# Tuning an antibody against a bacterial GIY-YIG protein

The starting design is an antibody Fv that sits across a strand and neighboring helices of a bacterial GIY-YIG domain-containing protein. Because the structures and outcomes are computed rather than measured, read every binding effect as a prediction.

Target: MRCFLYILKSLKDQEYYIGIAEDVEKRLKQHNAGKTFSTRSRRPFLLIYEEEHPTREAARKREMFLKSYAGVKEKRKIVNRIKNIGL

Starting design: VH: EVQLVESGGGLVQPGGSLRLSCAASGFSISIYPMHWVRQAPGKGLEWVASIIAQLGKTYYADSVKGRFTISADTSKNTAYLQMNSLRAEDTAVYYCARESLSSEHFDSLAYWGQGTLVTVSS VL: DIQMTQSPSSLSASVGDRVTITCRASQSISDYLAWYQQKPGKAPKLLIYSASSLASGVPSRFSGSRSGTDFTLTISSLQPEDFATYYCQQNYNVRWTFGQGTKVEIK

The predicted pose of the binder on its target:
């Protein structure tokens, strides 16, 4: 089953959130509606990046990489794009 | 499956007004930025306006600032371009477009509508 | 605003020719440059993003490169379907600007 890695920017704290979902739009709406307890206090969120993977396992491996120290440079490269659209 | 369909073009006199619509399907305009790009007959492409509906932010080219207003109605999944005080130089095909946020097309206009013609003439 | 100066304005070439189109930015824009192809009566189609990355479904005869503020679109062996107008576009900031276009005519 296809799964997406996605990155959100919190407009409250200006920090990022990395997750995976089969339906990114639905997941973003859940976060912004306050339905995810761990992100409720950080709302609202802006979707800044999404990336398709063939399986949930592949998406999870990518998520773990981008959350790790080894992935910090690549995460920075991805998130620096948001600066160029006036955020 | 992403589709953008412009409508509302036509003939209008200088000083007149027109509202263009961009009906979106396959995605939510509340999540993705929307853009208008125009092309005068026989001329090049010119960015006109952008909206980031989730942030409530709008941006305009200097050539249209103060005369054009971009907006979104998320319940209709439709973006609009209200054009006031129209001038002959506003005559163009108007396209709506959307960026890809995927790694493959992250920073470029991957999705375009078919365009709608606005003619400003006496 | 960032000016994008595109050259030439037009060119004629034969099938099989190598075609080069250039675009110069008025300031540094890093890799934030895209190339579009537009055929008469159609919307633009994305060819190259991030200065040198080939968009999905675009033939490998198309390539892009950057040297400082100078950007190049190359068609290694021109085909009849490549008759079109080509535009560069900076997306370094929200106030996007396009080059004026290069019309490629097949002899």
């Amino acid at each position: 089953m296809r799964c997406f890695l996605y990155i959100l920017k919190s407009l409250k704290d200006q920090e990022y959130y990395i997750g995976i979902a089969e339906d990114v739009e639905k997941r973003l709406k859940q976060h912004n509606a306050g339905k995810t307890f761990s992100t409720r206090s950080r709302r609202p969120f802006l979707l800044i990046y999404e990336e398709e993977h063939p399986t949930r396992e592949a998406a999870r491996k990518r998520e773990m990489f981008l959350k790790s120290y080894a992935g910090v440079k690549e995460k920075r490269k991805i998130v620096n794009r948001i600066k160029n659209i006036g955020l | 499956e992403v589709q953008l369909v412009e409508s509302g073009g036509g003939l209008v006199q200088p000083g007149g007004s027109l509202r263009l619509s961009c009906a979106a399907s396959g995605f939510s305009i509340s999540i993705y930025p929307m853009h208008w790009v125009r092309q005068a007959p026989g001329k090049g492409l010119e960015w006109v306006a952008s909206i980031i509906a989730q942030l409530g932010k709008t941006y305009y080219a200097d050539s249209v600032k103060g005369r054009f207003t971009i907006s979104a109605d998320t319940s209709k999944n439709t973006a609009y371009l209200q054009m006031n005080s129209l001038r002959a130089e506003d005559t163009a095909v108007y396209y709506c477009a959307r960026e890809s946020l995927s790694s493959e097309h992250f920073d470029s206009l991957a999705y375009w509508g078919q365009g709608t013609l606005v003619t400003v003439s006496s | 605003d960032i000016q994008m100066t595109q050259s030439p304005s037009s060119l004629s070439a034969s099938v099989g020719d190598r075609v080069t189109i250039t675009c110069r930015a008025s300031q540094s824009i890093s890799d934030y440059l895209a190339w579009y192809q537009q055929k008469p009566g159609k919307a633009p189609k994305l060819l190259i993003y991030s200065a040198s990355s080939l968009a999905s479904g675009v033939p490998s005869r198309f390539s892009g490169s950057r040297s400082g503020t100078d950007f190049t679109l190359t068609i290694s062996s021109l085909q009849p379907e490549d008759f079109a107008t080509y535009y560069c576009q900076q997306n370094y900031n929200v106030r996007w600007t396009f080059g004026q276009g290069t019309k490629v005519e097949i002899k």

Numbering runs sequentially along each chain.

Heavy-chain Ile31 and Tyr32 lie against target Glu25, while heavy-chain Gln54, Leu55, Leu101 and Ser103 follow the target strand from Phe45 to Glu50. Heavy-chain Phe106 and Asp107 and light-chain Tyr32 gather around target Arg81, on a helix. Each candidate is made from, and compared with, the best design so far.

## Heavy-chain F106D and light-chain Y92D

What happens when two aromatic residues become aspartates?

Prediction: affinity decreases, and the starting design stays. Heavy-chain Phe106 in CDR-H3 covers target Tyr49 and Arg81, while light-chain Tyr92 in CDR-L3 only grazes target Asn84. The candidate cannot be placed reliably. Losing nonpolar surface may hurt, but either mutation could be responsible.

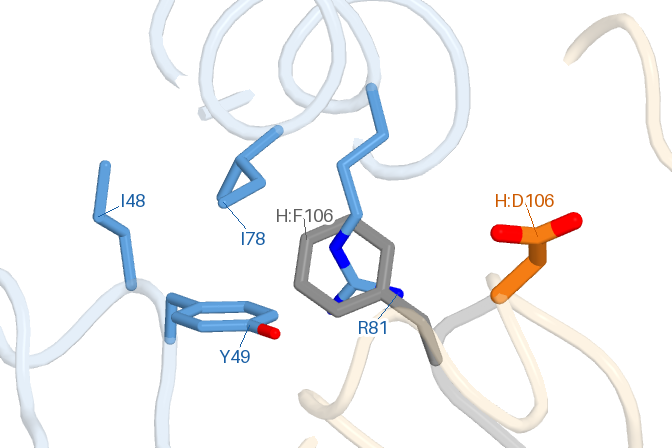
Heavy-chain F106D near target Tyr49 and Arg81, with the old side chain gray, the new one orange and target residues blue. These views use one predicted model apiece and draw its polar contacts as dashes; some don't hold up in repeat predictions, and the text doesn't count them.

## Heavy-chain Q54S and light-chain Y32L

How do smaller side chains fare in CDR-H2 and CDR-L1?

Prediction: affinity falls, so both are dropped. Heavy-chain Gln54 touches target Leu46 and hydrogen-bonds to the Phe45 backbone. Light-chain Tyr32 rests against target Arg81 and hydrogen-bonds to Asn84. Serine has less reach and leucine lacks a hydroxyl, but the candidate's placement is too uncertain to show what is lost.

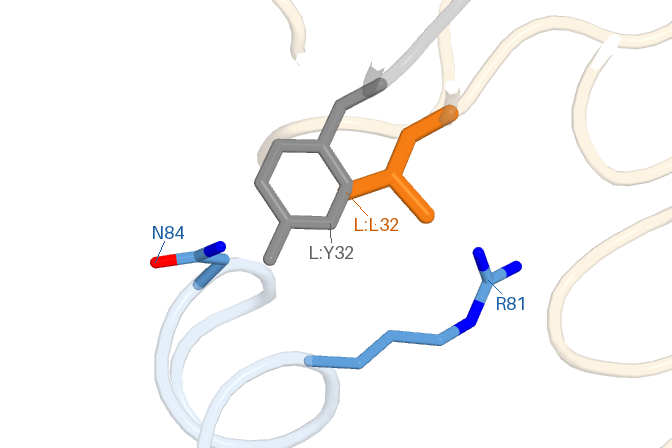
Light-chain Y32L beside target Arg81 and Asn84.

## Heavy-chain L55Y and light-chain Y32R

What about a ring in CDR-H2 and a positive charge in CDR-L1?

Prediction: the pair lowers affinity and is discarded. Heavy-chain Leu55 nestles among target Leu11, Leu46 and Leu87. Tyrosine might crowd them, or light-chain Arg32 might repel target Arg81. Without a dependable model of this complex, both remain guesses.

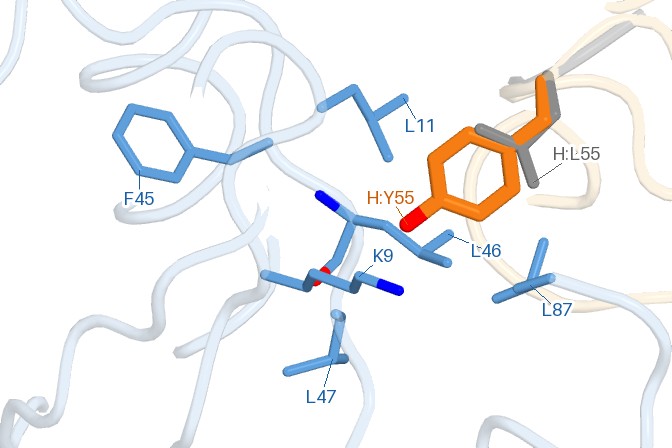
Heavy-chain L55Y, laid onto the earlier design's pose, near target Leu11, Leu46 and Leu87.

## Heavy-chain I29V

Does removing one carbon from CDR-H1 matter?

Prediction: affinity increases, and Val29 is carried forward. Neither side chain makes lasting contact with the target, so the contacts do not explain the gain. The loop may settle differently around valine.

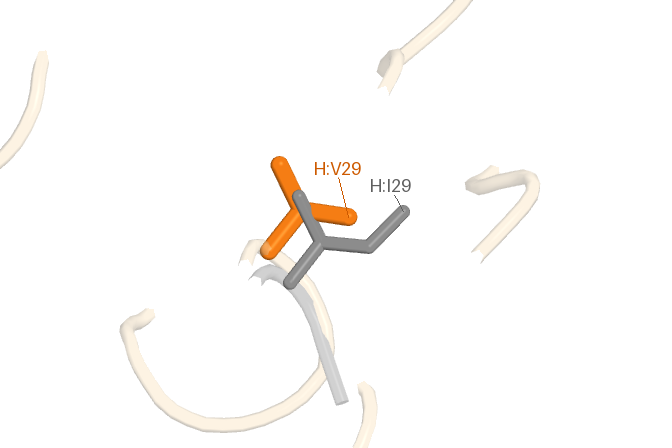
Heavy-chain I29V, with no target residue close enough to be drawn.

## Heavy-chain E99R

What follows from reversing a charge in CDR-H3?

Prediction: affinity increases greatly, making this the best design so far. Both side chains lie against target Ile85. Elsewhere, heavy-chain Ser103 gains a backbone hydrogen bond with target Glu50 and heavy-chain Asp107 reaches Ile85, although heavy-chain Leu55 loses target Leu87. Removing an acid from beside a nonpolar residue may help the loop seat itself.

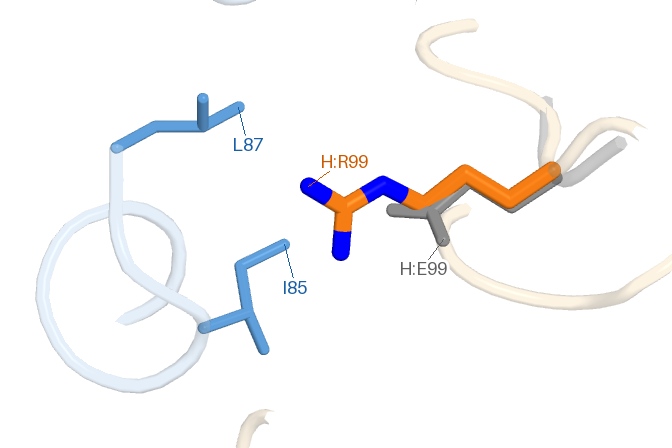
Heavy-chain E99R near target Ile85 and Leu87.

## Light-chain N93G and V94T

How does CDR-L3 respond to glycine and threonine?

Prediction: affinity is essentially unchanged, and neither is kept. Light-chain Asn93 only brushes target Asn84, whereas Gly93 forms a backbone hydrogen bond with it. Light-chain Val94 presses against target Ile85, but the more polar Thr94 just skims Ile85 and Gly86. The gain and loss may cancel.

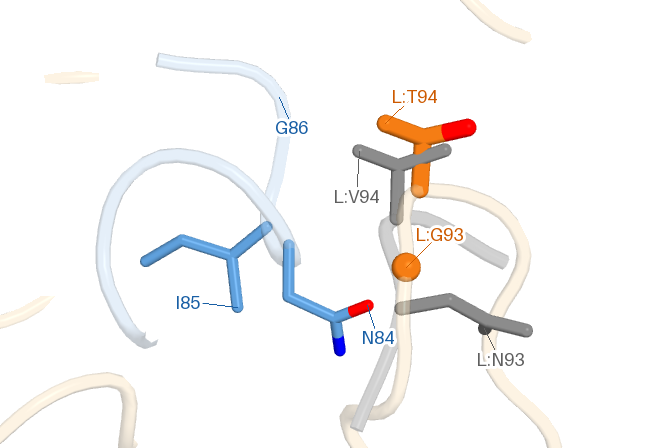
Light-chain N93G and V94T beside target Asn84, Ile85 and Gly86.

## Heavy-chain L101I and light-chain Y92E

What if a CDR-H3 branch moves while CDR-L3 gains an acid?

Prediction: a decrease in affinity rules this candidate out. Heavy-chain Ile101 keeps leucine's contacts with target Leu47 and Ile48 and its backbone bond to Glu50, adding packing against Tyr49 and Glu50. Light-chain position 92 remains marginal to target Asn84. These contacts do not account for the decline.

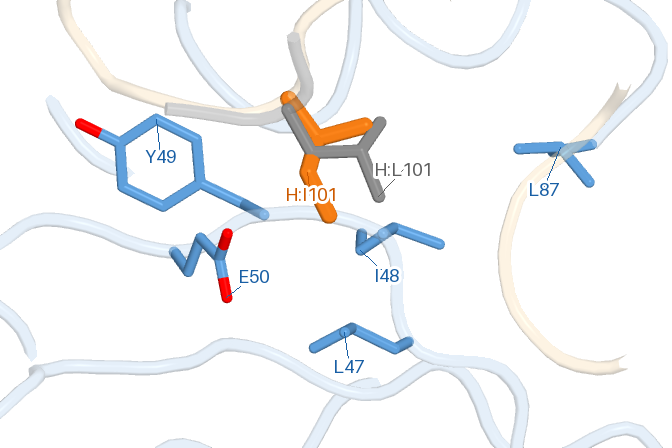
Heavy-chain L101I along target Leu47 through Glu50.

## Heavy-chain G26E and light-chain Y32W

How do larger residues fare in CDR-H1 and CDR-L1?

Prediction: affinity decreases, and both are set aside. Heavy-chain position 26 hardly meets target Glu25 before or after. Light-chain Tyr32 here contacts target Arg81, and tryptophan adds Asn84. Repulsion between the glutamates, lost glycine flexibility or an awkwardly large ring could each be the cost.

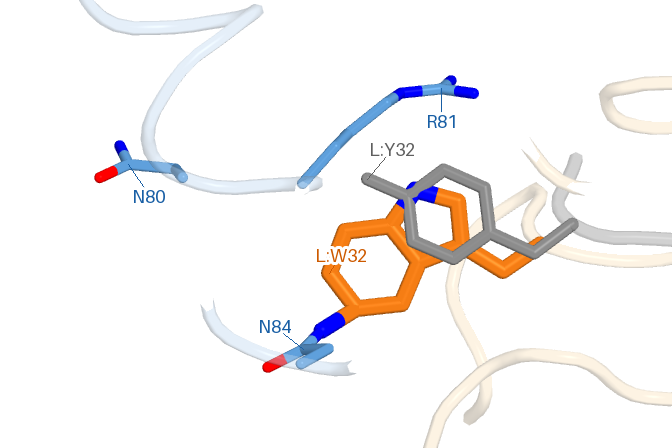
Light-chain Y32W near target Asn80, Arg81 and Asn84.

## Heavy-chain I31T and Q54M

What happens when CDR-H1 gains polarity and CDR-H2 loses some?

Prediction: affinity rises, and both mutations are retained. Heavy-chain Thr31 gives up isoleucine's contact with target Leu28, keeps Glu25 and Leu47, and adds a hydrogen bond to Glu25. Heavy-chain Met54 touches target Leu46, as glutamine does. A hydroxyl suits a carboxylate and methionine suits leucine, so either may contribute.

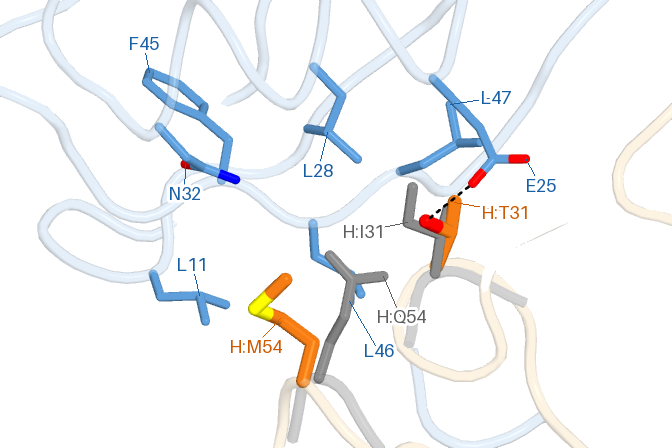
Heavy-chain I31T and Q54M near target Glu25, Leu28, Leu46 and Leu47.

## Heavy-chain F106L

Can leucine stand in for this CDR-H3 ring?

Prediction: affinity holds about steady, and Phe106 remains. Leucine preserves the contacts with target Tyr49 and Arg81 but loses Ile82. Nonpolar bulk seems sufficient here, even without a ring.

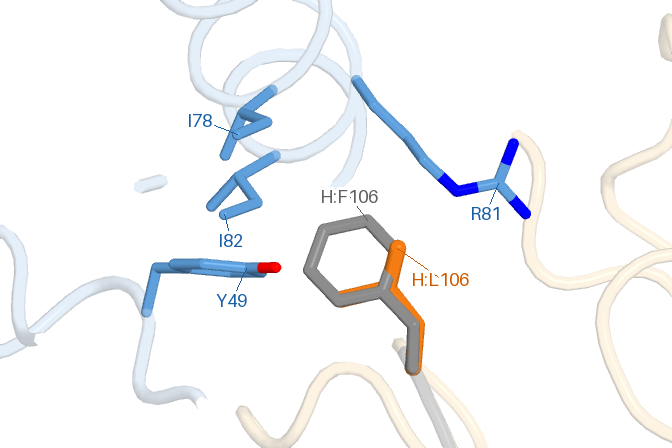
Heavy-chain F106L among target Tyr49, Ile78, Arg81 and Ile82.

## Heavy-chain Y32K and M54E

What do opposite charges in CDR-H1 and CDR-H2 bring?

Prediction: affinity decreases sharply, and neither is adopted. Heavy-chain Tyr32 lies against target Glu25, Leu47 and Glu50, hydrogen-bonding to Glu50. Lysine only grazes Leu47 and Glu50, and heavy-chain Thr31 shifts its packing from Glu25 and Leu47 to Leu28. Heavy-chain Glu54 still touches target Leu46, probably a poor neighbor for a charge.

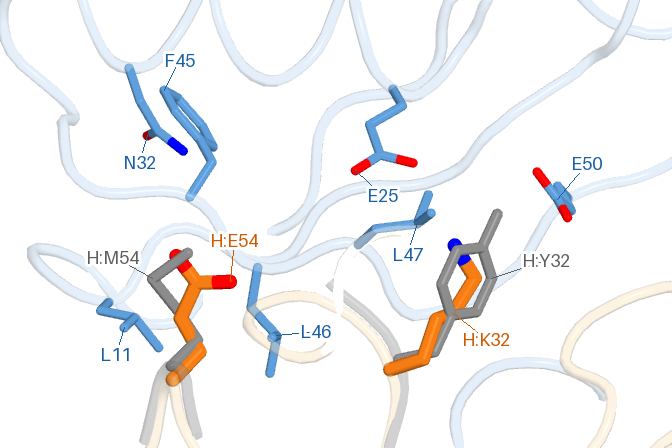
Heavy-chain Y32K and M54E near target Glu25, Leu46, Leu47 and Glu50.

## Heavy-chain S103N

Does an amide in place of a hydroxyl change CDR-H3's performance?

Prediction: there is little change in affinity, so Ser103 stays. Both residues touch target Tyr49 and Glu51 and share a backbone hydrogen bond with Glu50. That bond needs no particular side chain, which may explain the tolerance.

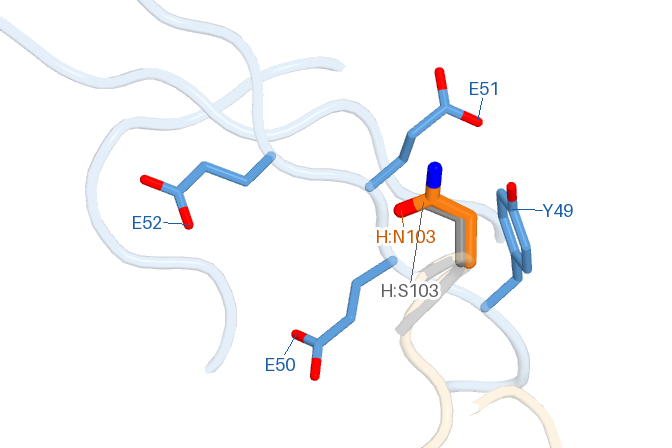
Heavy-chain S103N alongside target Tyr49, Glu50 and Glu51.

## Heavy-chain Y32K and light-chain Y92H

How does the CDR-H1 lysine fare alongside a CDR-L3 histidine?

Prediction: a large decrease in affinity excludes the pair. Of tyrosine's target partners, heavy-chain Lys32 keeps only Leu47, and heavy-chain Thr31 shifts again. Heavy-chain Arg99 loses a hydrogen bond to the target Ile85 backbone, while light-chain position 92 still just brushes target Asn84. Y32K is the likely cause of both steep declines, though it is never tested alone.

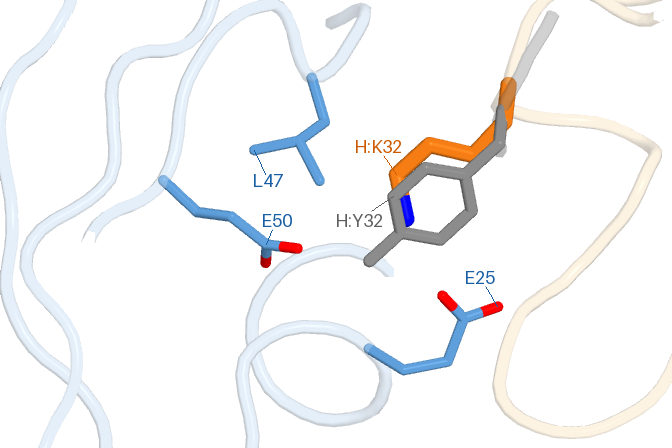
Heavy-chain Y32K near target Glu25, Leu47 and Glu50.

## Heavy-chain R99Q and light-chain N93G

What comes of pairing a neutral CDR-H3 residue with the CDR-L3 glycine?

Prediction: affinity increases, and both join the best design so far. Heavy-chain Gln99 scarcely reaches target Ile85, giving up arginine's packing and hydrogen bond, and light-chain Val94 also loses Ile85. However, light-chain Gly93 again bonds to the target Asn84 backbone, and light-chain Tyr92 settles against Asn84. Light-chain Tyr32 gains target Ile85 and a hydrogen bond to the Arg81 backbone.

Neither mutation can be credited alone. Since glutamine is acceptable, the earlier E99R gain may owe more to removing an acid than to adding a positive charge.

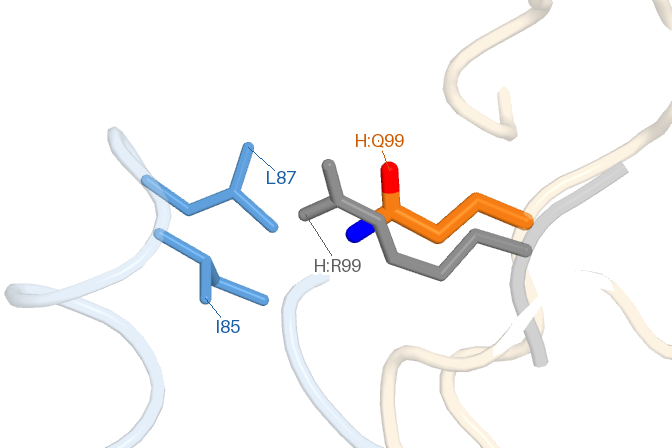
Heavy-chain R99Q near target Ile85 and Leu87.

## Light-chain Y32D

How does an acid perform in CDR-L1?

Prediction: affinity decreases, so tyrosine stays. Light-chain Tyr32 spreads over target Arg81, Asn84 and Ile85, hydrogen-bonding to Asn84 and the Arg81 backbone. Aspartate trades these for a salt bridge to target Lys83, and heavy-chain contacts around the helix end rearrange. The charge pair apparently cannot replace a broad ring with a hydroxyl.

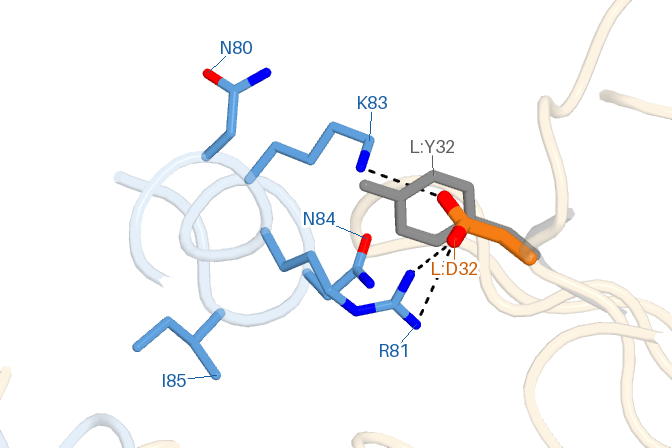
Light-chain Y32D near target Arg81, Lys83, Asn84 and Ile85.

## Heavy-chain L101F

What does a ring do at this CDR-H3 position?

Prediction: affinity drops steeply, and Leu101 is kept. Phenylalanine retains target Ile48 and the Glu50 backbone bond, but leaves Leu47 for Tyr49, Ile82 and Leu87. Light-chain Tyr92 also loses its packing against target Asn84. The fit may depend on leucine's particular shape, since the isoleucine candidate declines too.

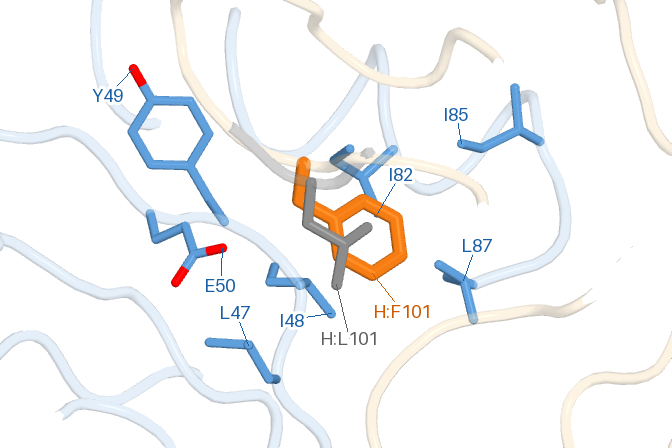
Heavy-chain L101F among target Leu47, Ile48, Tyr49, Ile82 and Leu87.

## The final design and what the target favors

The best design overall carries heavy-chain I29V, I31T, Q54M and E99Q, plus light-chain N93G. Its interface is confidently modeled, and its predicted affinity is far above that of the start.

Final design: VH: EVQLVESGGGLVQPGGSLRLSCAASGFSVSTYPMHWVRQAPGKGLEWVASIIAMLGKTYYADSVKGRFTISADTSKNTAYLQMNSLRAEDTAVYYCARQSLSSEHFDSLAYWGQGTLVTVSS VL: DIQMTQSPSSLSASVGDRVTITCRASQSISDYLAWYQQKPGKAPKLLIYSASSLASGVPSRFSGSRSGTDFTLTISSLQPEDFATYYCQQNYGVRWTFGQGTKVEIK

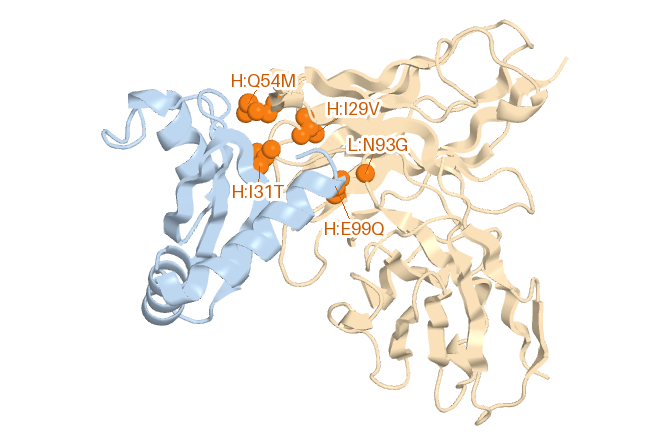
The final complex, with the target pale blue, the binder pale orange and side chains that differ from the start as orange spheres.

Along the target strand, the predictions favor nonpolar heavy-chain residues: Met54 and Leu55 against Leu46, Leu101 against Leu47 and Ile48, and phenylalanine or leucine at 106 against Tyr49. Heavy-chain positions 101 and 103 bond to the target Glu50 backbone, with serine or asparagine acceptable at 103. The hydroxyl-bearing heavy-chain Thr31 and Tyr32 meet target Glu25 and Glu50, and valine is preferred at nearby position 29.

On the target helix, the favored design offers Arg81 salt bridges from heavy-chain Asp107 and light-chain Asp31, plus a hydrogen bond from light-chain Ser50. Light-chain Tyr32 spans target Arg81, Asn84 and Ile85, while light-chain Tyr92 and Gly93 hold Asn84.

The predictions argue against glutamate at heavy-chain 99, phenylalanine at heavy-chain 101 and replacing Tyr32 in either chain. On this surface, extra contacts or complementary charges do not by themselves raise predicted affinity.